Nanobody variants against a Kineosporia recombinase family protein

An aspartate on a loop of the target, ringed by hydrogen bonds from the starting nanobody, was the most distinctive residue of this site. The target was a recombinase family protein from an unclassified Kineosporia, possibly just one domain of it. All structures and changes in binding described here were predicted, not measured.

Target sequence: MPTRQVFGYVNLPSQRTDVERDVATARREIATYAESEGYDLAGVFTDIDPTSQRGLDALKGAVRNGDVAAVIVPDMEQLTHLPCLLGADLPTAGRYVGAPVLPVHDS

Starting nanobody: DVQLVESGGGLVQAGGSLGLSCAASGTIASYYIMGWYRQAPGKQREMVATSSSGGSTYYADSAKGRFTISRDNAKNTVYLQMNSLKPEDTAVYYCNYEDFGYMGDSENYWGQGTQVTVSS

Modelled complex:
């Protein structure tokens, strides 16, 4: 009935030796936030290759195809280092992805 | 530790239908996401459909309107009904279970994969 569906997004550089653990930690933070706020997390999209934004593109498609309340990220750095969102504030990021962006950590 | 038992798959002619099922057993979290991914030869694995234990669903553009994911929470099982199949749906389909983890365990489990082949 009322939608509480959300997605998560994680963007971490692939050159880190511990990227698998960092991704798992970020996904857990998103899920914990979603649960605490009463959201239903339907999936988490991930980009680890700095030359690719396939995860972000898939996220935008998922938001377009669903009734999505928000997109949860660990922090704004997940988005603001991308060329398409360099220096963007929350409203700008939200317009780009198609739903409000909620960072787990404000800074 | 979670174990996934996949079933279904096979060979079907274009326009046909197949059902897949995947049952999760073991230490199942109160909140988790299960779903189906597929990988065609020479392509990257892609998300097809997911279902959260909370009731939300997601469908990729390629699946929307043709595929239906459903869930039996009492059995921790998800089903993927695939209708109007096309040759481009040919792939190995993998069940995935993800809870977001409590200490010490990997929280992301994959099935062995089941082949779906759609002939023209």
């Amino acid at each position: 009935m009322p939608t509480r569906q959300v997605f998560g997004y994680v963007n971490l550089p692939s050159q880190r030796t511990d990227v698998e653990r960092d991704v798992a930690t970020a996904r857990r933070e998103i899920a914990t936030y979603a649960e605490s706020e009463g959201y239903d997390l339907a999936g988490v999209f991930t980009d680890i290759d700095p030359t690719s934004q396939r995860g972000l593109d898939a996220l935008k498609g998922a938001v377009r195809n669903g009734d999505v309340a928000a997109v949860i990220v660990p922090d704004m750095e997940q988005l603001t280092h991308l060329p398409c969102l360099l220096g963007a504030d929350l409203p700008t990021a939200g317009r780009y992805v198609g739903a409000p962006v909620l960072p787990v950590h404000d800074s | 530790d979670v174990q996934l038992v996949e079933s279904g798959g096979g060979l079907v002619q274009a326009g046909g239908s197949l059902g897949l099922s995947c049952a999760a057993s073991g230490t199942i979290a109160s909140y988790y996401i299960m779903g189906w991914y597929r990988q065609a030869p020479g392509k990257q694995r892609e998300m097809v459909a997911t279902s959260s234990s909370g009731g939300s669903t997601y469908y990729a553009d390629s699946a929307k309107g043709r595929f239906t994911i459903s869930r039996d929470n009492a059995k921790n099982t998800v089903y993927l009904q695939m209708n109007s199949l096309k040759p481009e749906d040919t792939a190995v389909y993998y069940c995935n279970y993800e809870d977001f983890g409590y200490m010490g365990d990997s929280e992301n489990y994959w099935g062995q994969g089941t082949q779906v082949t759609v002939s023209s």

Residues were numbered sequentially along each chain, not by an antibody scheme. The aspartate was target D40, followed in its loop by L41, A42 and G43. Nearby lay a helix carrying R27, A31, A34 and E35, and strands carrying Q5, F7 and F45. The binder's CDR1 and CDR2 met the loop, CDR3 met that helix, and framework residues reached target F45, R54, R64 and N65. Each variant was made from the best design so far, called the working design.

Variant 1. Y102H changed a CDR3 tyrosine that had no lasting contact with the target. Compared with the starting design, it was predicted to enhance affinity. The histidine made no lasting contact either, so the interface offered no explanation for the gain. H102 was carried forward.

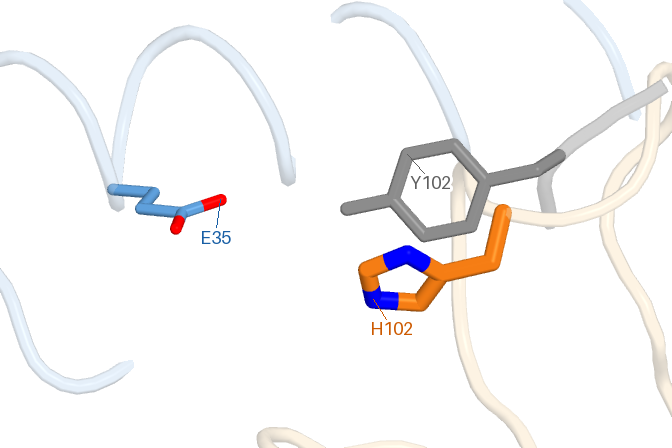
Y102H near target E35, with the old side chain gray, the new one orange and target residues blue. The close-ups each come from a single predicted structure, whose polar contacts are dashed; the description keeps to bonds found in a majority of the models.

Variant 2. S106L replaced a CDR3 serine that only grazed target A24. In the model, this variant looked like a much worse binder than the working design. It could not be placed reliably on the target. Leucine may have crowded the helix or disturbed the shape of CDR3, and S106 was kept.

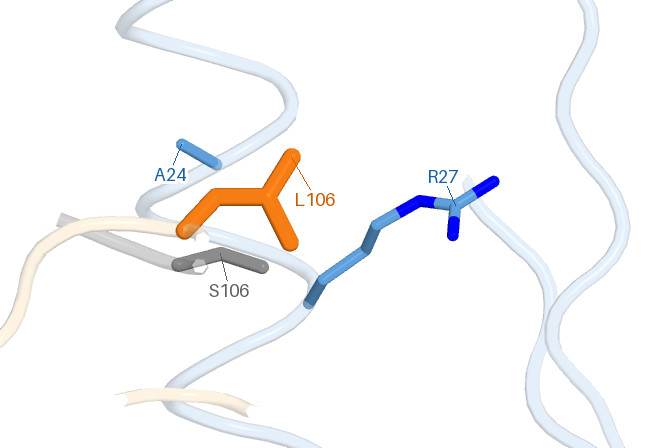
S106L with target A24 and R27.

Variant 3. F100L changed the CDR3 phenylalanine that lay against target R27, A31, L41 and V44. Once it was introduced, the predicted interaction weakened sharply. No dependable binding arrangement emerged. Leucine is also hydrophobic, but it probably could not replace a broad, flat ring spanning the target's helix and loop. F100 stayed.

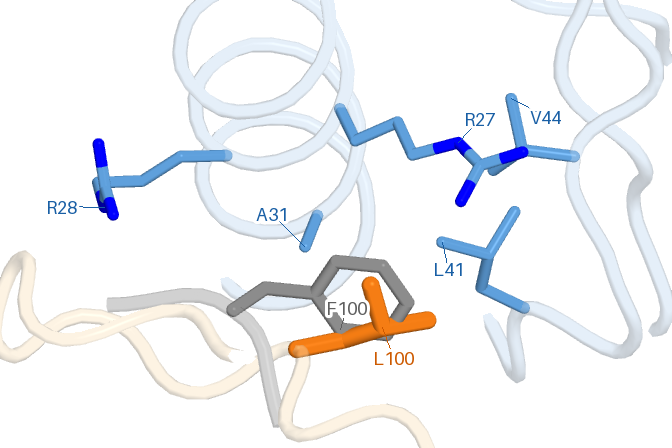
F100L with target R27, R28, A31, L41 and V44.

Variant 4. T50F replaced a CDR2 threonine that hydrogen-bonded to the backbone of target A42. Against the working design, predicted binding was far weaker. The binder's position became uncertain. Phenylalanine has no hydroxyl to make that bond and was probably too large to sit so near the target backbone. T50 was retained.

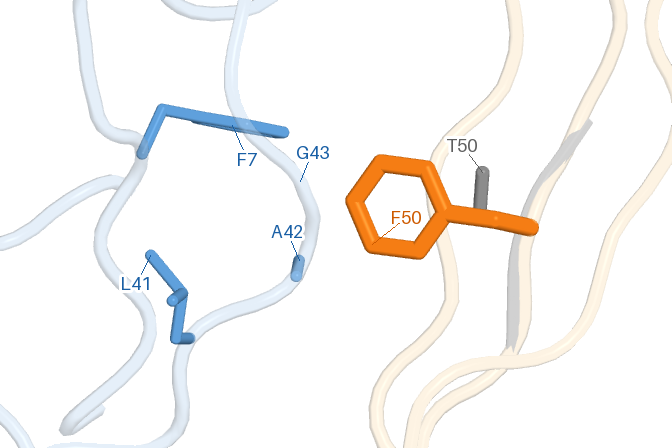
T50F, overlaid on the earlier design's pose, with target F7, L41, A42 and G43.

Variant 5. S56G removed the side chain of a CDR2 serine that rested against target Q5 and D40 and hydrogen-bonded to D40 through both hydroxyl and backbone. With this change, the modelled complex stayed about as stable as before. Glycine kept only the backbone bond, suggesting that the hydroxyl added little net benefit. The working design kept S56.

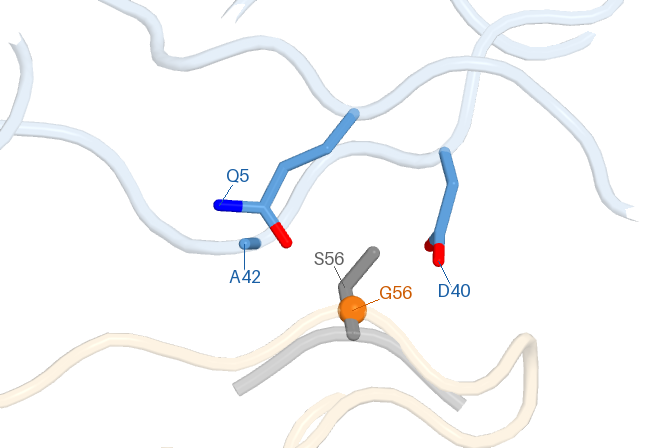
S56G with target Q5, D40 and A42.

Variant 6. S52G trimmed another CDR2 serine that hydrogen-bonded to target D40. Compared with the working design, it was predicted to enhance affinity greatly. Glycine only brushed target D40, L41 and A42, but binder Y31 changed partners. It lost its own bond to D40, gained one to the backbone of target Y39, and settled against A34 and E35 on the helix. Removing the side chain may have let the binder seat more snugly, outweighing the bonds given up. G52 was carried forward.

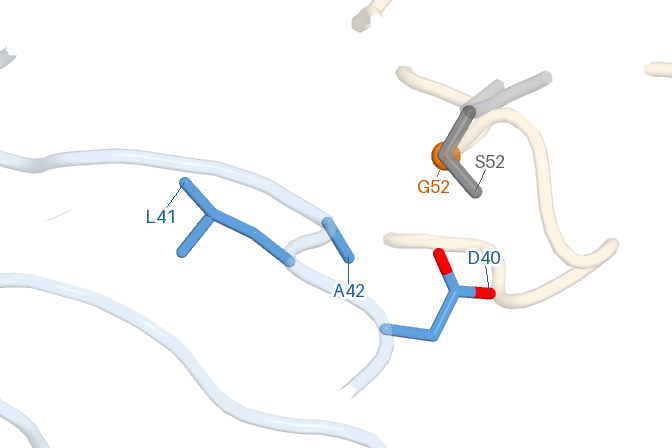
S52G with target D40, L41 and A42.

Variant 7. S56F put an aromatic ring in place of the serine that still touched target Q5 and bonded to D40. The variant looked like a far worse binder than the working design in the prediction. It found no reliable placement. Since glycine had been tolerated here, added bulk was a likelier cause than the missing hydroxyl. The change was dropped.

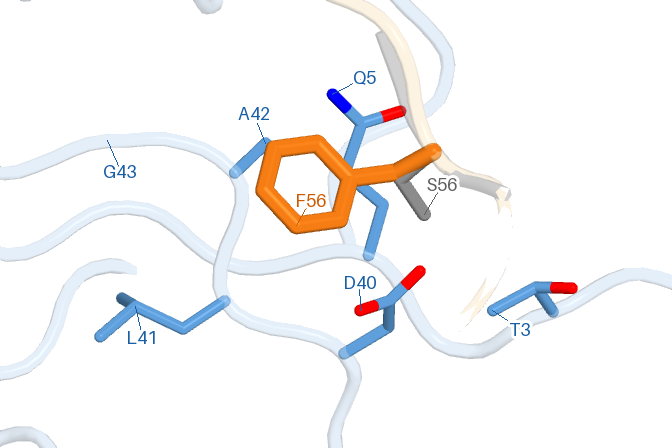
S56F, overlaid on the earlier design's pose, with target T3, Q5, D40, L41, A42 and G43.

Variant 8. G52D placed a carboxylate where glycine lightly touched target D40, L41 and A42. With aspartate introduced, the computed interaction weakened severely. The model gave no trustworthy complex. The change probably refilled the space freed by removing serine, while also setting a negative charge beside target D40. G52 stayed.

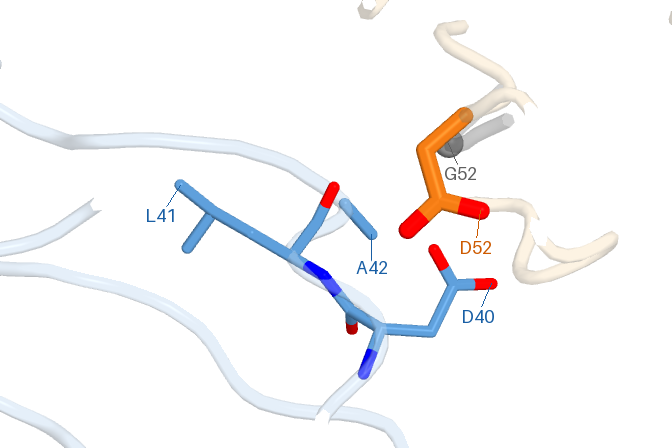
G52D, overlaid on the earlier design's pose, with target D40, L41 and A42.

Variant 9. Y31M replaced the CDR1 tyrosine that lay against target A34, E35 and L41 and hydrogen-bonded to the backbones of Y39 and L41. Set beside the working design, its predicted binding was much weaker. Methionine touched target A31, A34 and E35 but lost the L41 contact and both bonds. It apparently covered the helix without tying it to the loop as tyrosine had. Y31 was kept.

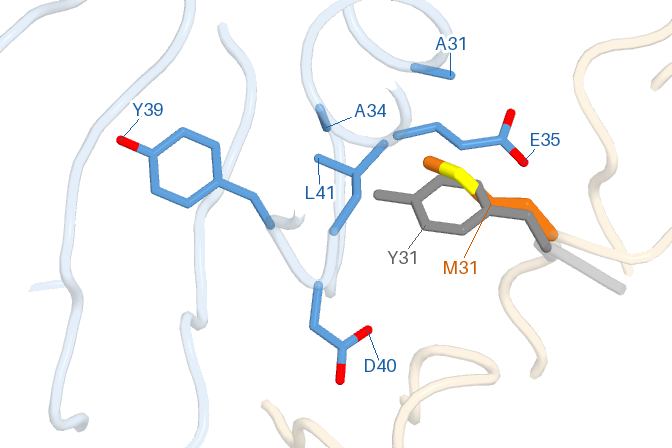
Y31M with target A31, A34, E35, Y39, D40 and L41.

Variant 10. G55K added a long, positive side chain to a CDR2 glycine whose backbone hydrogen-bonded to target D40. The predicted strength of the complex remained about the same. Lysine preserved that bond but formed no salt bridge. Elsewhere, binder S53 and S56 gained hydrogen bonds with target D40, and binder F100 picked up target V44. These extra contacts brought no clear advantage, and G55 remained.

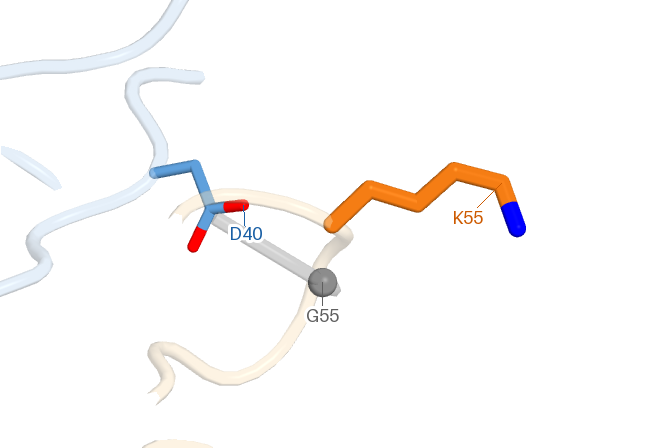
G55K with target D40.

Variant 11. S56R introduced arginine at the serine lying against target Q5 and D40. Relative to the working design, it was predicted to reduce affinity steeply. No convincing binding position was found. A positive charge might seem suited to D40, but as with phenylalanine, the side chain probably needed more room than this spot offered. S56 was retained.

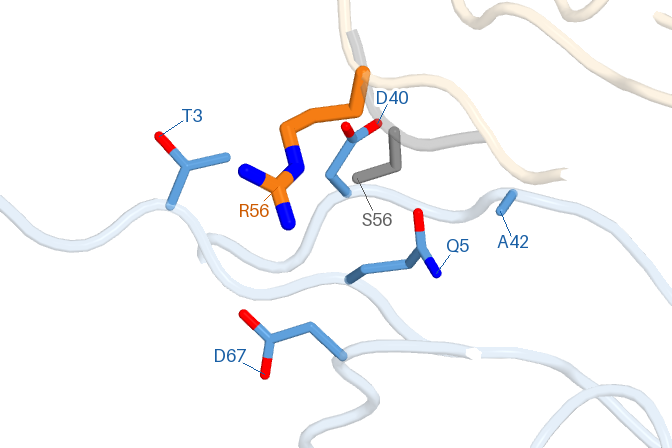
S56R with target T3, Q5, D40, A42 and D67.

Variant 12. I33E changed the CDR1 isoleucine that covered target L41, A42 and G43. As modelled, the variant looked like a much poorer binder than the working design. Its placement was unreliable. This stretch of the loop has no charged side chain to pair with glutamate, so burying a carboxylate there was probably costly. I33 stayed.

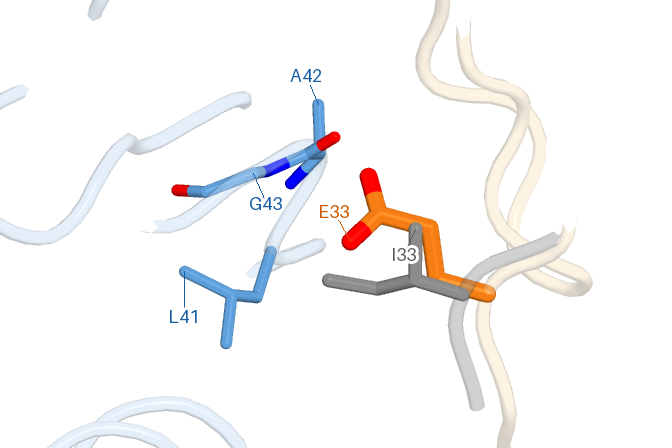
I33E, overlaid on the earlier design's pose, with target L41, A42 and G43.

Variant 13. Y31L substituted leucine for the tyrosine bridging target A34 and E35 to Y39 and L41. Once leucine was in place, the predicted interaction weakened greatly. It touched only target A31 and E35 and made neither backbone bond. Together with methionine, this suggested that hydrophobicity alone was insufficient, although neither variant separated the value of the ring from that of its hydroxyl. Y31 was kept.

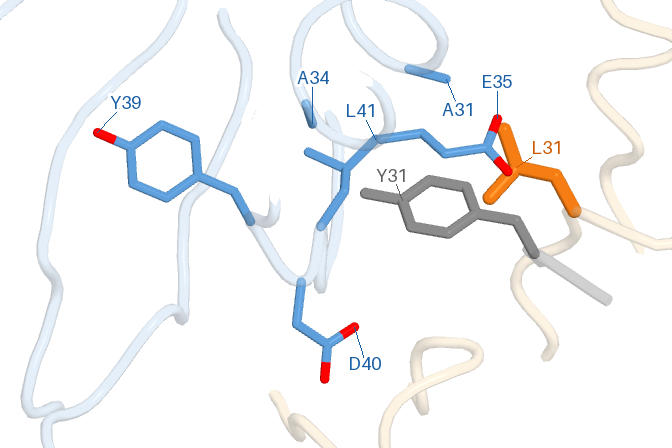
Y31L with target A31, A34, E35, Y39, D40 and L41.

Variant 14. G52R put arginine at the glycine that skimmed target D40, L41 and A42. Versus the working design, computed binding was far weaker. The binder had no well-defined place on the target. Both charges had now fared badly here, and even serine had trailed glycine, which pointed to lack of space as the common cause. G52 remained.

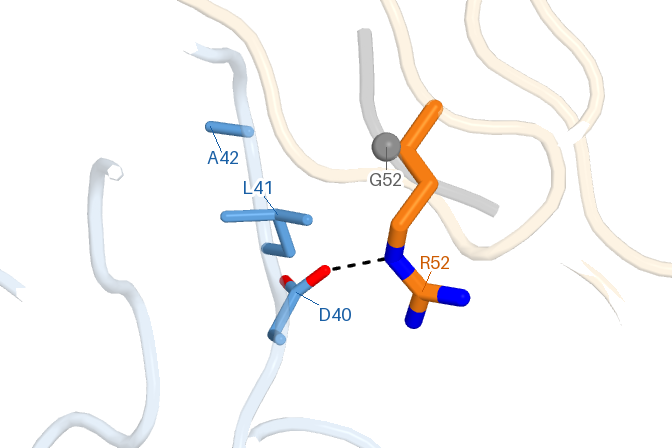
G52R with target D40, L41 and A42.

Variant 15. S53Y enlarged a CDR2 serine that had only marginal contact with target D40. Owing to this change, the modelled complex weakened substantially. The tyrosine's backbone hydrogen-bonded to D40, but binder Y31 lost its contact with target A34. The ring may have nudged CDR1 away from the helix, though so small a shift in contacts did not fully explain the drop. S53 was retained.

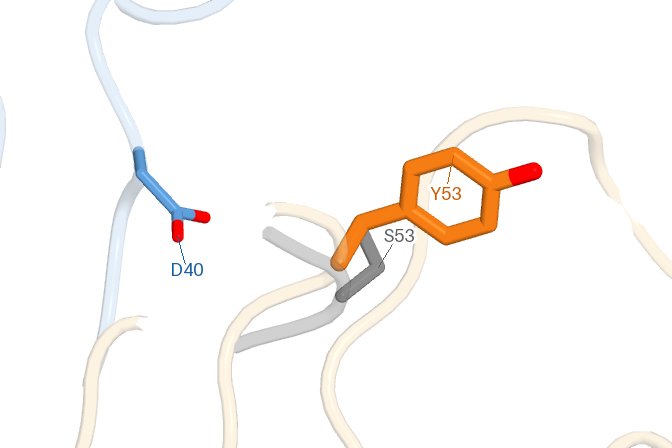
S53Y with target D40.

Variant 16. F100D exchanged the CDR3 ring, then resting on target R27, R28, A31 and L41, for aspartate. Compared with the working design, it was predicted to cut affinity heavily. No credible complex resulted. Despite the two target arginines nearby, a short acid apparently could not make up for the lost ring surface, any more than leucine had. F100 stayed.

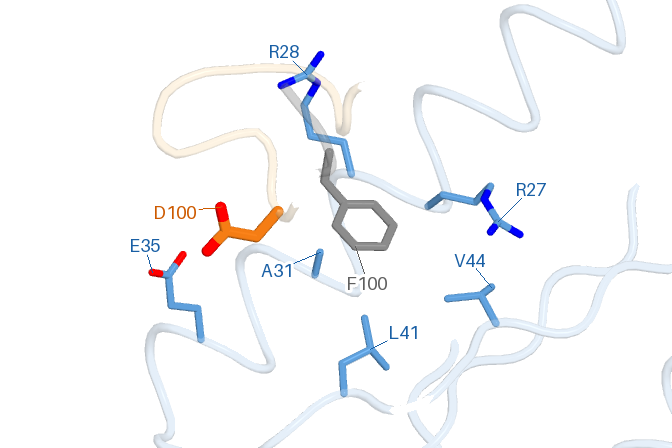
F100D, overlaid on the earlier design's pose, with target R27, R28, A31, E35, L41 and V44.

Variant 17. E107P replaced a CDR3 glutamate that made no persistent contact with the target. This variant looked like a better binder than the working design in the model. Proline only grazed target A24, too little to account for the gain. Because proline restricts the backbone, it may have steadied CDR3 in a suitable shape. P107 was carried forward.

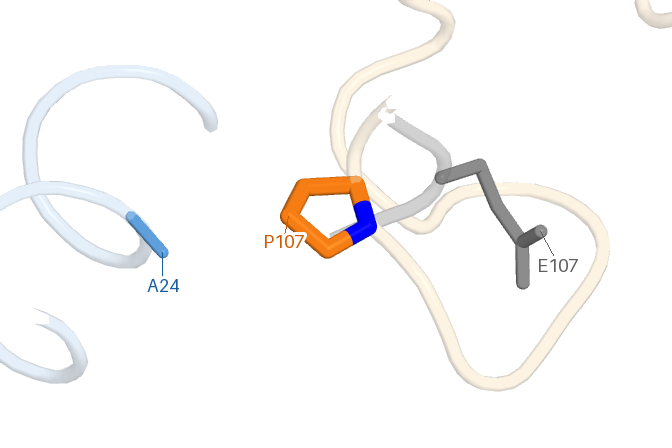
E107P with target A24.

Variant 18. G55Y added an aromatic side chain to the glycine whose backbone bonded to target D40. With tyrosine present, the predicted interaction weakened drastically. The binder could not be positioned with confidence. Lysine had been tolerated, so the position did not strictly require glycine, but a rigid ring may have been harder to accommodate. G55 was kept.

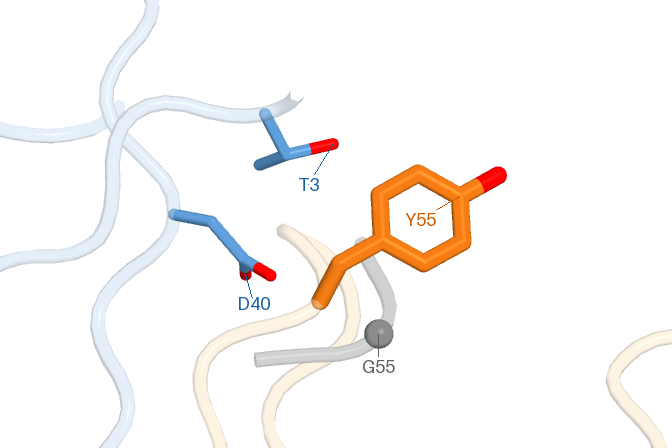
G55Y, overlaid on the earlier design's pose, with target T3 and D40.

Variant 19. G55Q tried a neutral amide at the same glycine beside target D40. Against the working design, predicted binding was much weaker. No reliable arrangement was obtained. Size alone could not explain this, since lysine is longer. Lysine's charge may have offset the cost of a side chain near D40, but the contacts did not establish that. G55 remained.

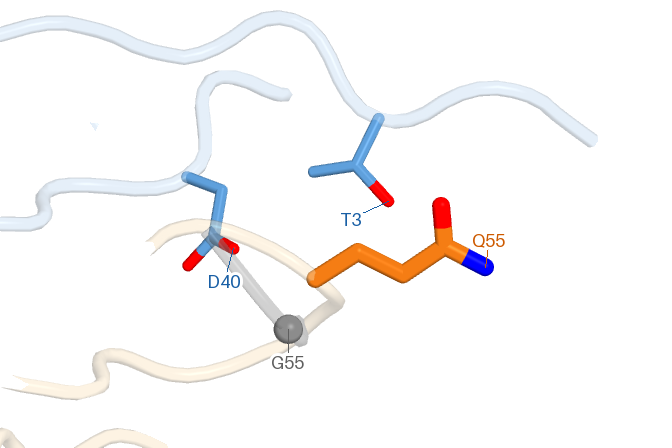
G55Q, overlaid on the earlier design's pose, with target T3 and D40.

The best design overall was variant 17, which combined Y102H, S52G and E107P. It was predicted to bind far better than the starting nanobody, and its interface was modelled with confidence.

Final nanobody: DVQLVESGGGLVQAGGSLGLSCAASGTIASYYIMGWYRQAPGKQREMVATSGSGGSTYYADSAKGRFTISRDNAKNTVYLQMNSLKPEDTAVYYCNYEDFGHMGDSPNYWGQGTQVTVSS

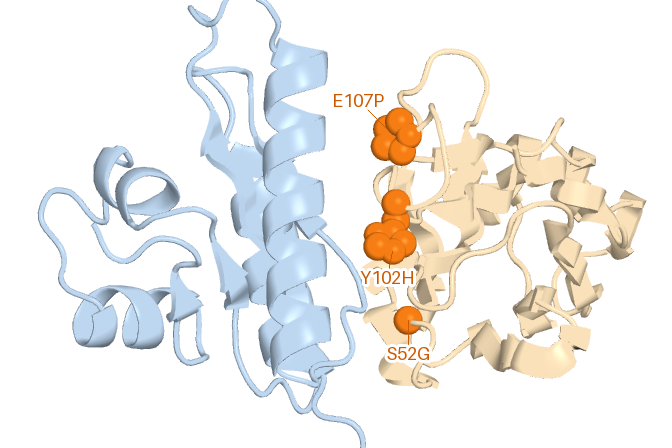
The whole final complex, with the target pale blue, the binder pale orange and side chains that differ from the start as orange spheres.

Around target D40, the predictions favored a compact CDR2, with hydrogen bonds from the backbones of binder G54, G55 and S56. Position 52 did best as glycine, 56 accepted serine or glycine, and 55 accepted glycine or lysine. Large side chains at 52, 53 and 56 were disfavored, as were aspartate at 52 and tyrosine or glutamine at 55. Arginine aimed at D40 was no shortcut.

Over target L41 and its neighbors, the predictions favored tyrosine at binder 31 to link helix and loop, hydrophobic isoleucine at 33, a small hydrogen-bonding threonine at 50, and an aromatic ring at 100. Aliphatic substitutes for the rings, acids at 33 or 100, and bulk at 50 were the changes to avoid. In the rest of CDR3, histidine at 102, serine at 106 and proline at 107 were preferred despite little direct contact.

The final model also paired binder E98 with target R27 in a salt bridge and laid binder Y58 on target F7, F45 and A62. Binder T57 bonded to target Q5, while framework Q44, M47, D61 and K64 met target R54, F45 and N65. These positions were never varied, so their preferences remained untested. Overall, the predictions favored preserving the rings over L41 and leaving room beside D40, even at the price of a hydrogen bond.